Researcher: The target is bacterial phosphopantetheine adenylyltransferase, with this sequence: MKKIVTYPGTFDPITNGHLEIIERASKIFDEVAVLVAKRDEKNTLFSLDERIEIVKSCVTHIKNVKVDKLDKLLVDYLKEHKINLVLRGLRSYKDFEYEKEMFEANITMLKDLEIIFMIATPHTAFISSSLIKEIALNGGDVSQFVPKEVNKRLKEKLRR

The starting minibinder is: SLVEELLKLAKKIEEYAKENGITAKIKADEKTAENVMIFIRMAKLTEKFYELLREFIEVLLKIKQ

In silico complex, binder last:
């Protein structure tokens, strides 16, 4: 049976940490569906379409990755596509407490839901998209934390 | 060692889960504790299960420092 895992996130923008998780998942599952979550555009640096475009550009080298938008409840997407696997990345136990709350809510709505947590590999700091944006906004160099295309898009976006 | 402690916790979590109707599996590199994945399938999780996972994550984060 084909095993498809979903990887939902805002990806504003996608980081090297996100890409590492996608690459690890692509070696384990038959397909990885990266789901770019719709958010209030006032709360993101990049639009939904921009975030999807950027993610696609970062994963072109991975054959079994598909990128889709998530504009409904995750559980509704999972039911519609007949998928029961959700991948989450963790950097700290603060992330875990948030995921615990989200997991409990989602599992009451979808009983066969299986959550996979991938813990970041031992590297120098695994930096959030929010902190990357803050550094870039203040003129800092984020090239070591994001894919090349993301670094380029950040510079273009923030010159305005 | 911290890796040995992590692996013992992983086994304890899997054993607790089995006894309590929780499907859980933990995969990690046994020498380095890299590429840690935690698979959980269950409709209802217990506070004890979450406490064990928290302890596991805390040990793992010490290794990664």
């Amino acid at each position: 049976m084909k095993k498809i895992v979903t990887y939902p996130g805002t990806f504003d923008p996608i980081t090297n940490g996100h890409l590492e998780i996608i690459e690890r998942a692509s070696k384990i599952f038959d397909e990885v569906a990266v789901l770019v979550a719709k958010r209030d555009e006032k709360n993101t640096l990049f639009s939904l379409d921009e975030r999807i475009e950027i993610v696609k550009s970062c994963v072109t080298h991975i054959k079994n990755v598909k990128v889709d938008k998530l504009d409904k409840l995750l559980v509704d997407y999972l039911k519609e596509h007949k998928i029961n696997l959700v991948l989450r990345g963790l950097r700290s136990y603060k992330d875990f407490e948030y995921e615990k709350e989200m997991f409990e809510a989602n599992i009451t709505m979808l009983k066969d839901l299986e959550i996979i947590f991938m813990i970041a590999t031992p590297h120098t700091a695994f930096i959030s998209s929010s902190l990357i944006k803050e550094i870039a906004l203040n003129g800092g160099d984020v090239s070591q934390f994001v894919p090349k295309e993301v670094n380029k898009r950040l510079k273009e976006k923030l010159r305005r | 060692s911290l890796v040995e402690e992590l692996l013992k916790l992983a086994k304890k979590i899997e054993e607790y889960a089995k006894e309590n109707g929780i499907t859980a599996k933990i995969k990690a590199d046994e020498k380095t504790a890299e590429n840690v994945m935690i698979f959980i399938r269950m409709a209802k999780l217990t506070e004890k299960f979450y406490e064990l996972l928290r302890e596991f994550i805390e040990v793992l984060l010490k290794i990664k420092q």

Modeller: All the structures and binding outcomes here are computed predictions, and none has been measured.

Researcher: How does the first mutant, V36F+L45R, fare?

Modeller: It scores below the starting design. The binder's loop residue Val36 originally lies against the target's Ile119 and shares a backbone hydrogen bond with it, while Leu45, in another loop, meets the target's Phe103. The mutant has no reliable predicted placement. Extra bulk at 36 or a charge beside Phe103 could each be responsible.

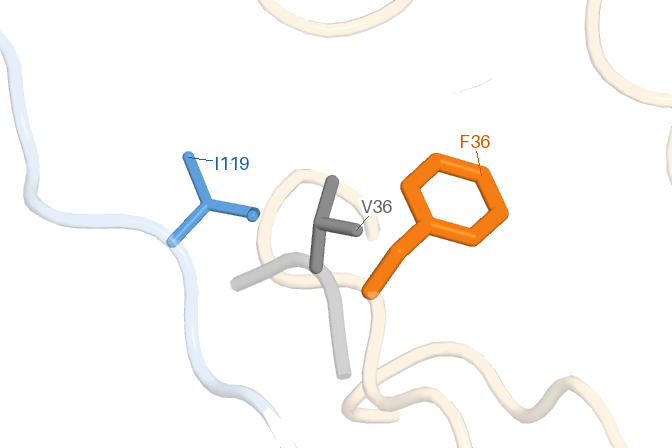
V36F near the target's Ile119, with the old side chain in gray, the new one in orange and target residues in blue. Each close-up shows one of several predicted models, with close polar atoms joined by dashes; the discussion ignores those that don't recur across predictions.

Researcher: What about E34D+M37P?

Modeller: That is expected to be a weaker binder than the start, and its position on the target is uncertain. The binder's Glu34 has no consistent contact, but Met37, on its second strand, nestles against the target's Ile28, Ile116 and Met118. Proline is the likelier culprit, since it shortens that hydrophobic side chain and tends to disrupt strands.

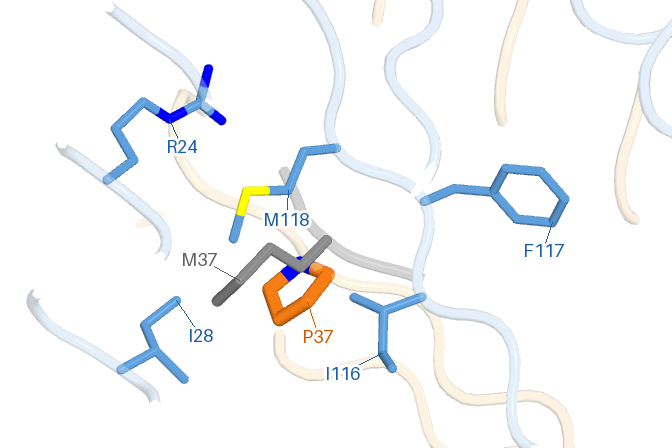
M37P with the target's Arg24, Ile28, Ile116, Phe117 and Met118.

Researcher: And E34Y+V36I?

Modeller: It underperforms the start in silico, with no dependable binding mode. Isoleucine adds only one carbon to the binder's Val36, so the fit beside the target's Ile119 may be tight. The new tyrosine could equally be disturbing the binder's loop.

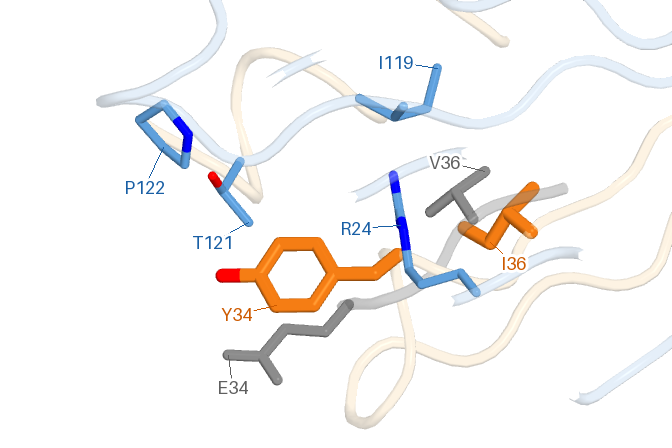
V36I and E34Y with the target's Arg24, Ile119, Thr121 and Pro122.

Researcher: Suppose V36F is paired differently, as V36F+L53W?

Modeller: This scores below the start too, without settling into a clear pose. Leu53, on the binder's second helix, normally rests against the target's Phe96, and tryptophan may be too large there. Still, each mutant that enlarges Val36 has lost ground, which suggests keeping valine, although no swap there stands alone.

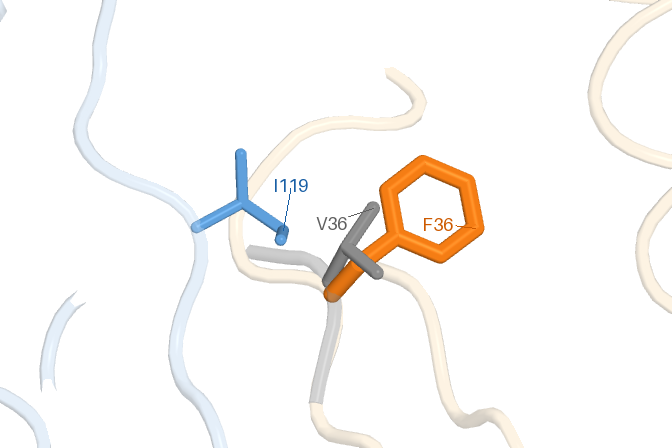
V36F beside the target's Ile119.

Researcher: What does L53M+L61N do?

Modeller: It scores level with the start, so neither swap is kept. Methionine, flexible and hydrophobic, preserves the binder's contact with the target's Phe96. Further along the same helix, Leu61 leans on the target's Ser92, whereas asparagine only grazes Arg91, Ser92 and Tyr93. That looser contact seems tolerable.

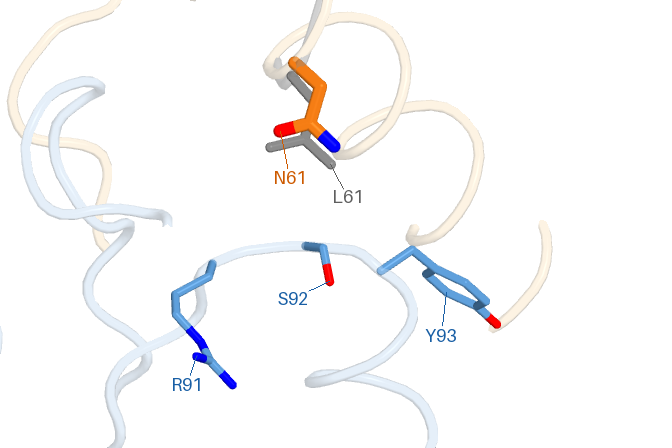
L61N with the target's Arg91, Ser92 and Tyr93.

Researcher: How about F39E+K64L?

Modeller: Predicted binding is essentially unchanged. At strand position 39 of the binder, glutamate still lies against the target's Ile116, so the ring appears dispensable. Near the binder's end, Lys64 hydrogen-bonds to the target's Ala120 backbone and touches Thr121 and Pro122. Leucine retains only Pro122, with no evident net cost.

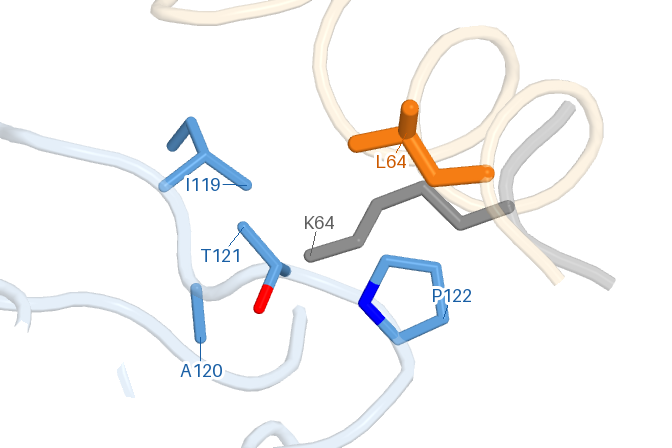
K64L with the target's Ile119, Ala120, Thr121 and Pro122.

Researcher: And E34L+E58K?

Modeller: It ties with the start in silico. The binder's new Leu34 just brushes the target's Pro122, and helix position 58 skims Tyr93 with either charge. Both look peripheral. The binder's Arg54 also ends up near the target's Lys100, a potentially repulsive pairing, but the overall result hardly moves.

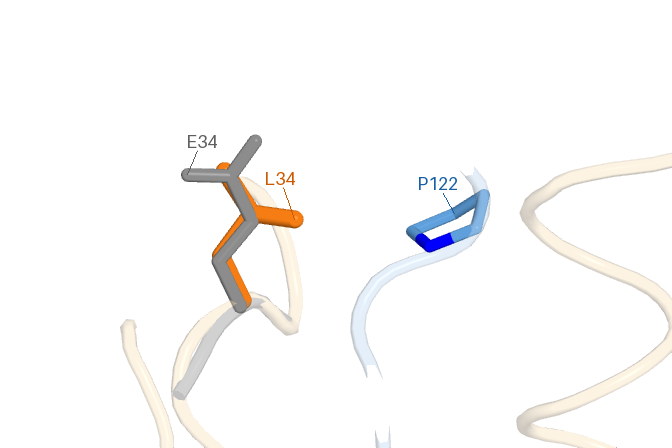
E34L near the target's Pro122.

Researcher: What happens with I38F+L45E?

Modeller: A weaker binder is expected, and no trustworthy complex emerges. The binder's Ile38 pairs its backbone with the target's Phe117 and rests its side chain there too, so a ring might crowd the paired strands. Glutamate, like arginine earlier, also puts a charge where the binder's Leu45 met the target's Phe103. Either could explain the loss.

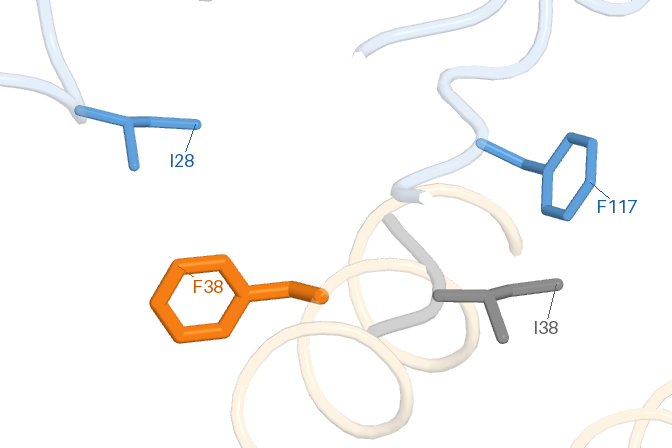
I38F with the target's Ile28 and Phe117.

Researcher: What about F39I+L60M?

Modeller: This scores about the same as the start. The binder's Ile39 keeps the contact with the target's Ile116, and Met60, on the helix, keeps the one with Ile119. Both exchange one hydrophobic group for another. The binder's Arg54 gains a hydrogen bond to the target's Tyr93, without a clear overall benefit.

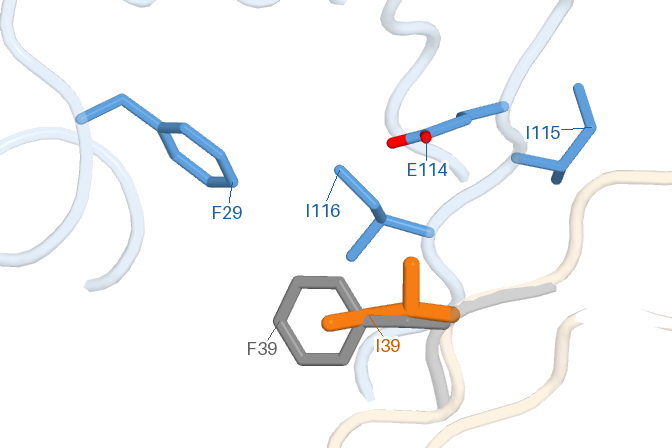
F39I with the target's Phe29, Glu114, Ile115 and Ile116.

Researcher: And two strand swaps together, I38T+I40L?

Modeller: The mutant underperforms the start in silico, and its docking is unresolved. The binder's Ile40 normally pairs with the target's Ile115 backbone and touches Phe103 and Phe117, alongside Ile38. Threonine is smaller and more polar than isoleucine, and leucine favors strands less, so both could plausibly loosen this hydrophobic junction.

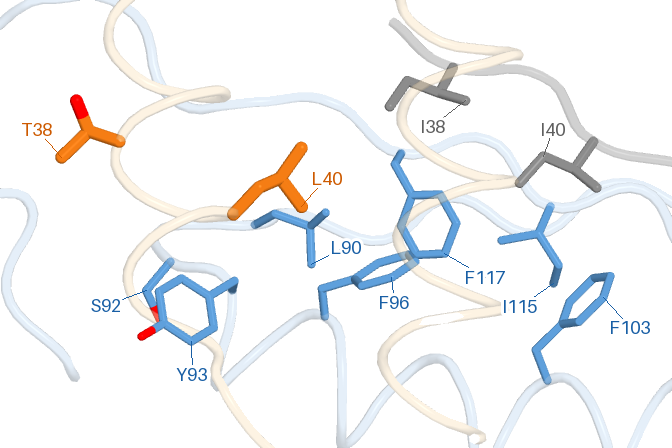
I40L and I38T laid onto the earlier design's pose, with target residues including Phe96, Phe103, Ile115 and Phe117.

Researcher: How does I40Y+L61I compare?

Modeller: It is on a par with the start, which remains the best design so far. The binder's Tyr40 keeps the backbone bond to the target's Ile115 and lies against Ile115 and Phe117, so this position can take a ring. Contact with the target's Phe103 passes from binder positions 40 and 45 to Met42, which also pairs with the target's Leu113 backbone. The binder's Ile61 reaches the target's Ser92 and Tyr93.

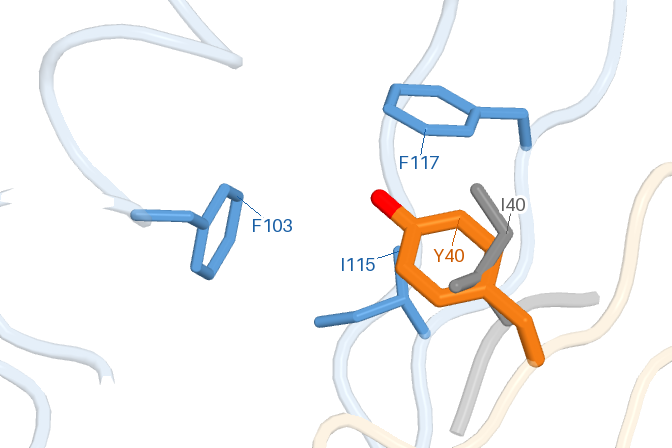
I40Y with the target's Phe103, Ile115 and Phe117.

Researcher: What about Y50E+L61D?

Modeller: No real change in binding is predicted. The binder's helix residue Tyr50 touches the target's Phe96, Lys100 and Glu104, hydrogen-bonding to the last. Glutamate takes over the salt bridge to Lys100 from the binder's Glu47, but sits near the like-charged Glu104. The binder's Asp61 gives up the target's Ser92 and scarcely reaches Arg91. Gains and losses may cancel.

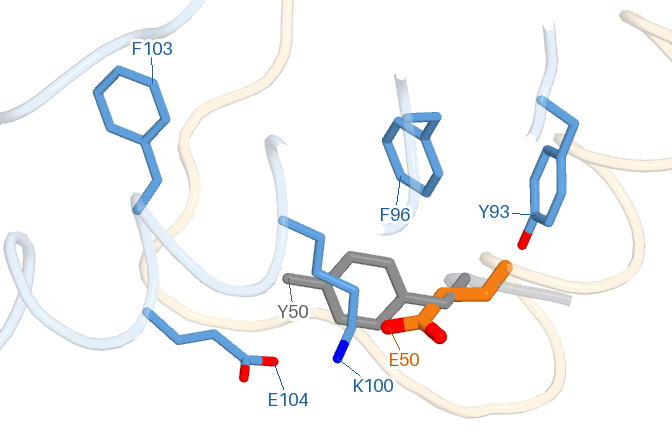
Y50E with the target's Tyr93, Phe96, Lys100, Phe103 and Glu104.

Researcher: And Y50E+L61I?

Modeller: This outperforms the start in silico and becomes the best design so far, with both swaps carried forward. The binder's Glu50 again bridges to the target's Lys100, now without the close approach to Glu104, and Ile61 holds the contact with Ser92. The binder's Met42 gains the target's Lys100 and Ile107, while Ile38 and Leu45 lose their side-chain contacts with Phe117 and Phe103.

Only position 61 differs from the previous mutant, so isoleucine beats aspartate here, perhaps by keeping the helix seated. Since L61I brought no gain alongside I40Y, the combination may matter.

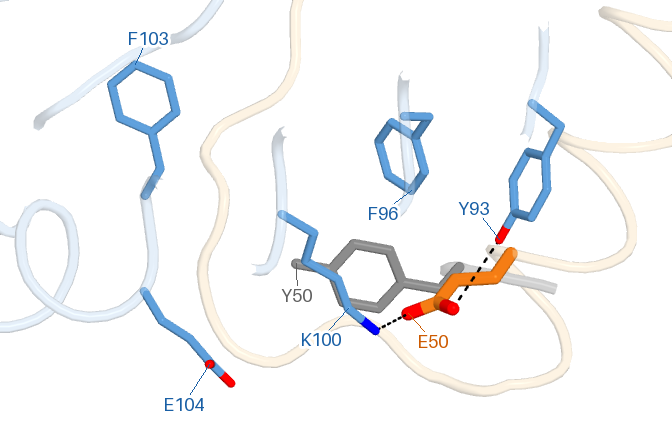
Y50E among the target's Tyr93, Phe96, Lys100, Phe103 and Glu104.

Researcher: On that new background, what does R41Y+A43F do?

Modeller: It scores far below the best design so far, with no convincing placement. The binder's strand residue Arg41 had been hydrogen-bonding to the target's Asp112 backbone, and loop residue Ala43 only skimmed Ile107. Losing arginine's long, flexible donor or squeezing rings into this corner could account for the drop.

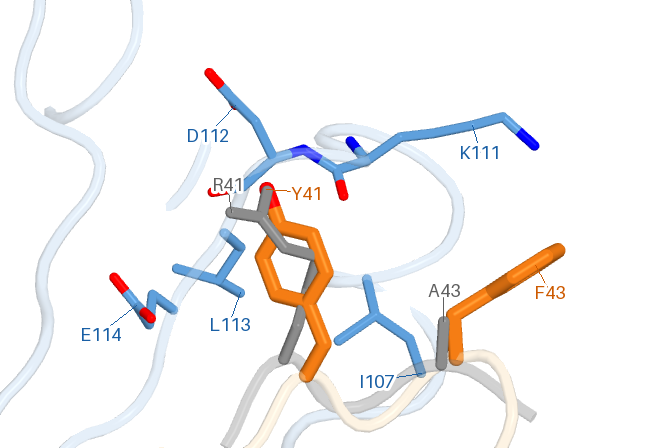
R41Y and A43F laid onto the earlier design's pose, with the target's Ile107, Lys111, Asp112, Leu113 and Glu114.

Researcher: How about A33G+A43E?

Modeller: It matches the best design so far in silico and is not kept. Binder loop position 33 has no lasting target contact either way, and Glu43 only brushes the target's Ile107 and Lys111. The binder's Arg41 adds a hydrogen bond to the target's Lys111 backbone and a contact with Glu114, to little apparent effect.

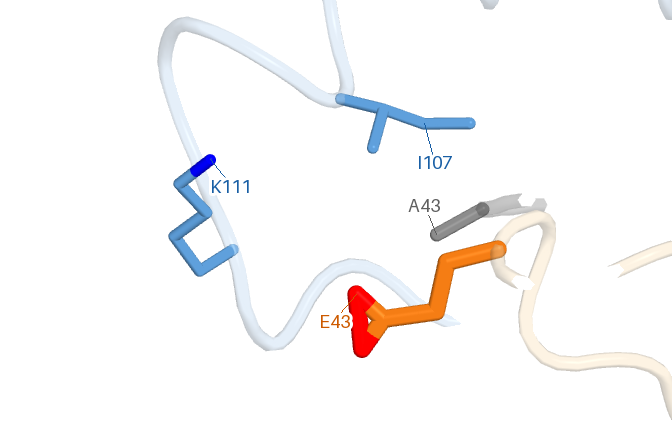
A43E near the target's Ile107 and Lys111.

Researcher: And F39R+A43E?

Modeller: This is expected to be a stronger binder, and both swaps join the best design so far. The binder's Arg39 still lies along the target's Ile116 and adds a salt bridge to Glu114. Glu43 remains marginal, while the binder's Arg41 loses its bond to the target's Asp112 and Lys64 leaves Pro122.

A43E made no difference alongside A33G, which points toward the arginine without proving it. Glutamate at 39 was tolerated earlier, so a positive charge looks like a bonus rather than a requirement.

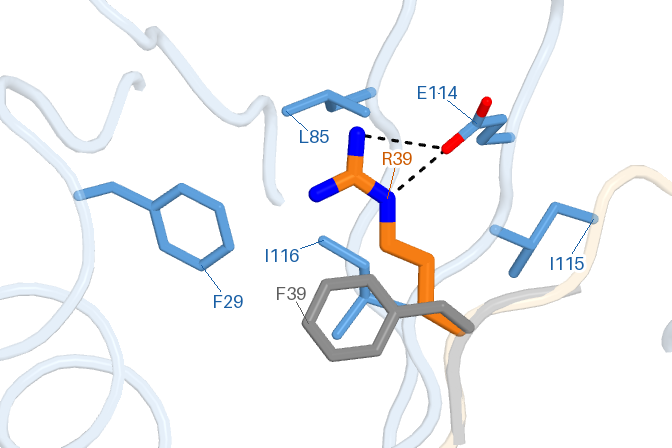
F39R with the target's Phe29, Leu85, Glu114, Ile115 and Ile116.

Researcher: What comes of E34R+E50D?

Modeller: It scores below the best design so far. The binder's Asp50 keeps the salt bridge to the target's Lys100 but no longer rests against that side chain, suggesting that glutamate's extra length helps. The binder's Lys64 regains the target's Pro122, evidently not enough to compensate. Arg34 makes no regular target contact, though an indirect effect is possible.

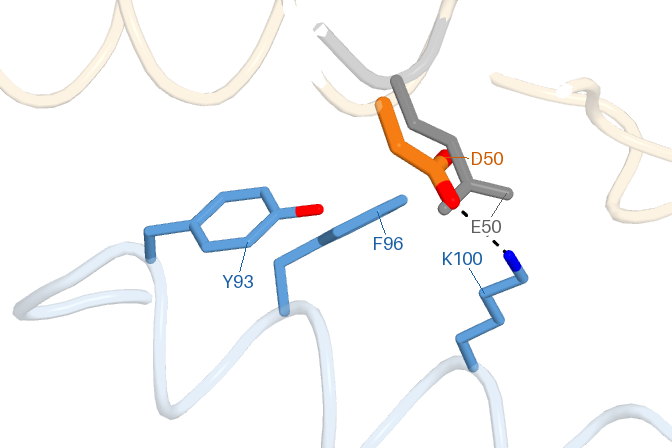
E50D with the target's Tyr93, Phe96 and Lys100.

Researcher: What about M42W+K64M?

Modeller: It outperforms the best design so far in silico, and both swaps are kept. The binder's loop residue Met42 sat among the target's Phe96, Lys100, Ile107, Ile115 and Phe117. Tryptophan gives up Ile107 and Phe117 but adds Phe103 and Glu104, hydrogen-bonding to the glutamate. A broad ring with a donor plausibly suits this hydrophobic patch and its polar rim.

The binder's Met64 loses lysine's bond to the target's Ala120, keeps Ile119 and Thr121, and adds Pro122. The binder's Met37 also reaches the target's Phe29, and Arg41 trades a salt bridge with Glu114 for contacts with Phe103 and Ile107. The swaps' separate contributions are unknown.

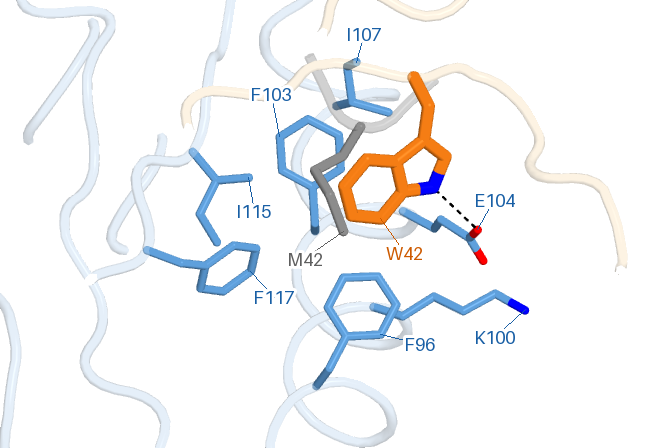
M42W with the target's Phe96, Lys100, Phe103, Glu104, Ile107, Ile115 and Phe117.

Researcher: Which design is best overall?

Modeller: That last one, carrying F39R+M42W+A43E+Y50E+L61I+K64M. It scores far above the start and has a confidently predicted interface. Its sequence is: SLVEELLKLAKKIEEYAKENGITAKIKADEKTAENVMIRIRWEKLTEKFEELLREFIEVLIKIMQ

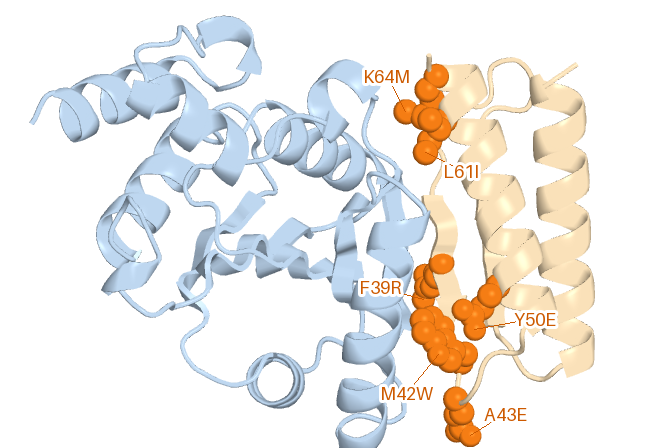
The whole final complex, with the target in pale blue, the binder in pale orange and side chains that differ from the start as orange spheres.

Researcher: So what does this target want from a binder?

Modeller: The predictions favor a binder strand paired through positions 38 and 40 with the target's Phe117 and Ile115. They favor valine at 36, isoleucine at 38, a strand-friendly hydrophobic residue at 40, and Met37 against the target's Ile28, Phe29, Ile116 and Met118. Beyond the strand, the binder's Trp42 and Leu45 cover the target's helix around Phe96 and Lys100. Hydrophobic side chains at binder positions 53, 57, 60 and 64 meet the target's Tyr93, Phe96, Ile119 and Pro122, and isoleucine is preferred to aspartate at 61.

Long charged side chains appear to suit the edges: the binder's Arg39 by the target's Glu114, despite the nearby Lys3, Arg41 by the Lys111 backbone, and Glu50 against Lys100.

The predictions disfavor mutants with more bulk at binder position 36, proline at 37, a replacement for Ile38, a charge at 45, rings at 41 and 43 together, or the shorter aspartate at 50. Every swap came with a partner, so each individual preference remains an inference.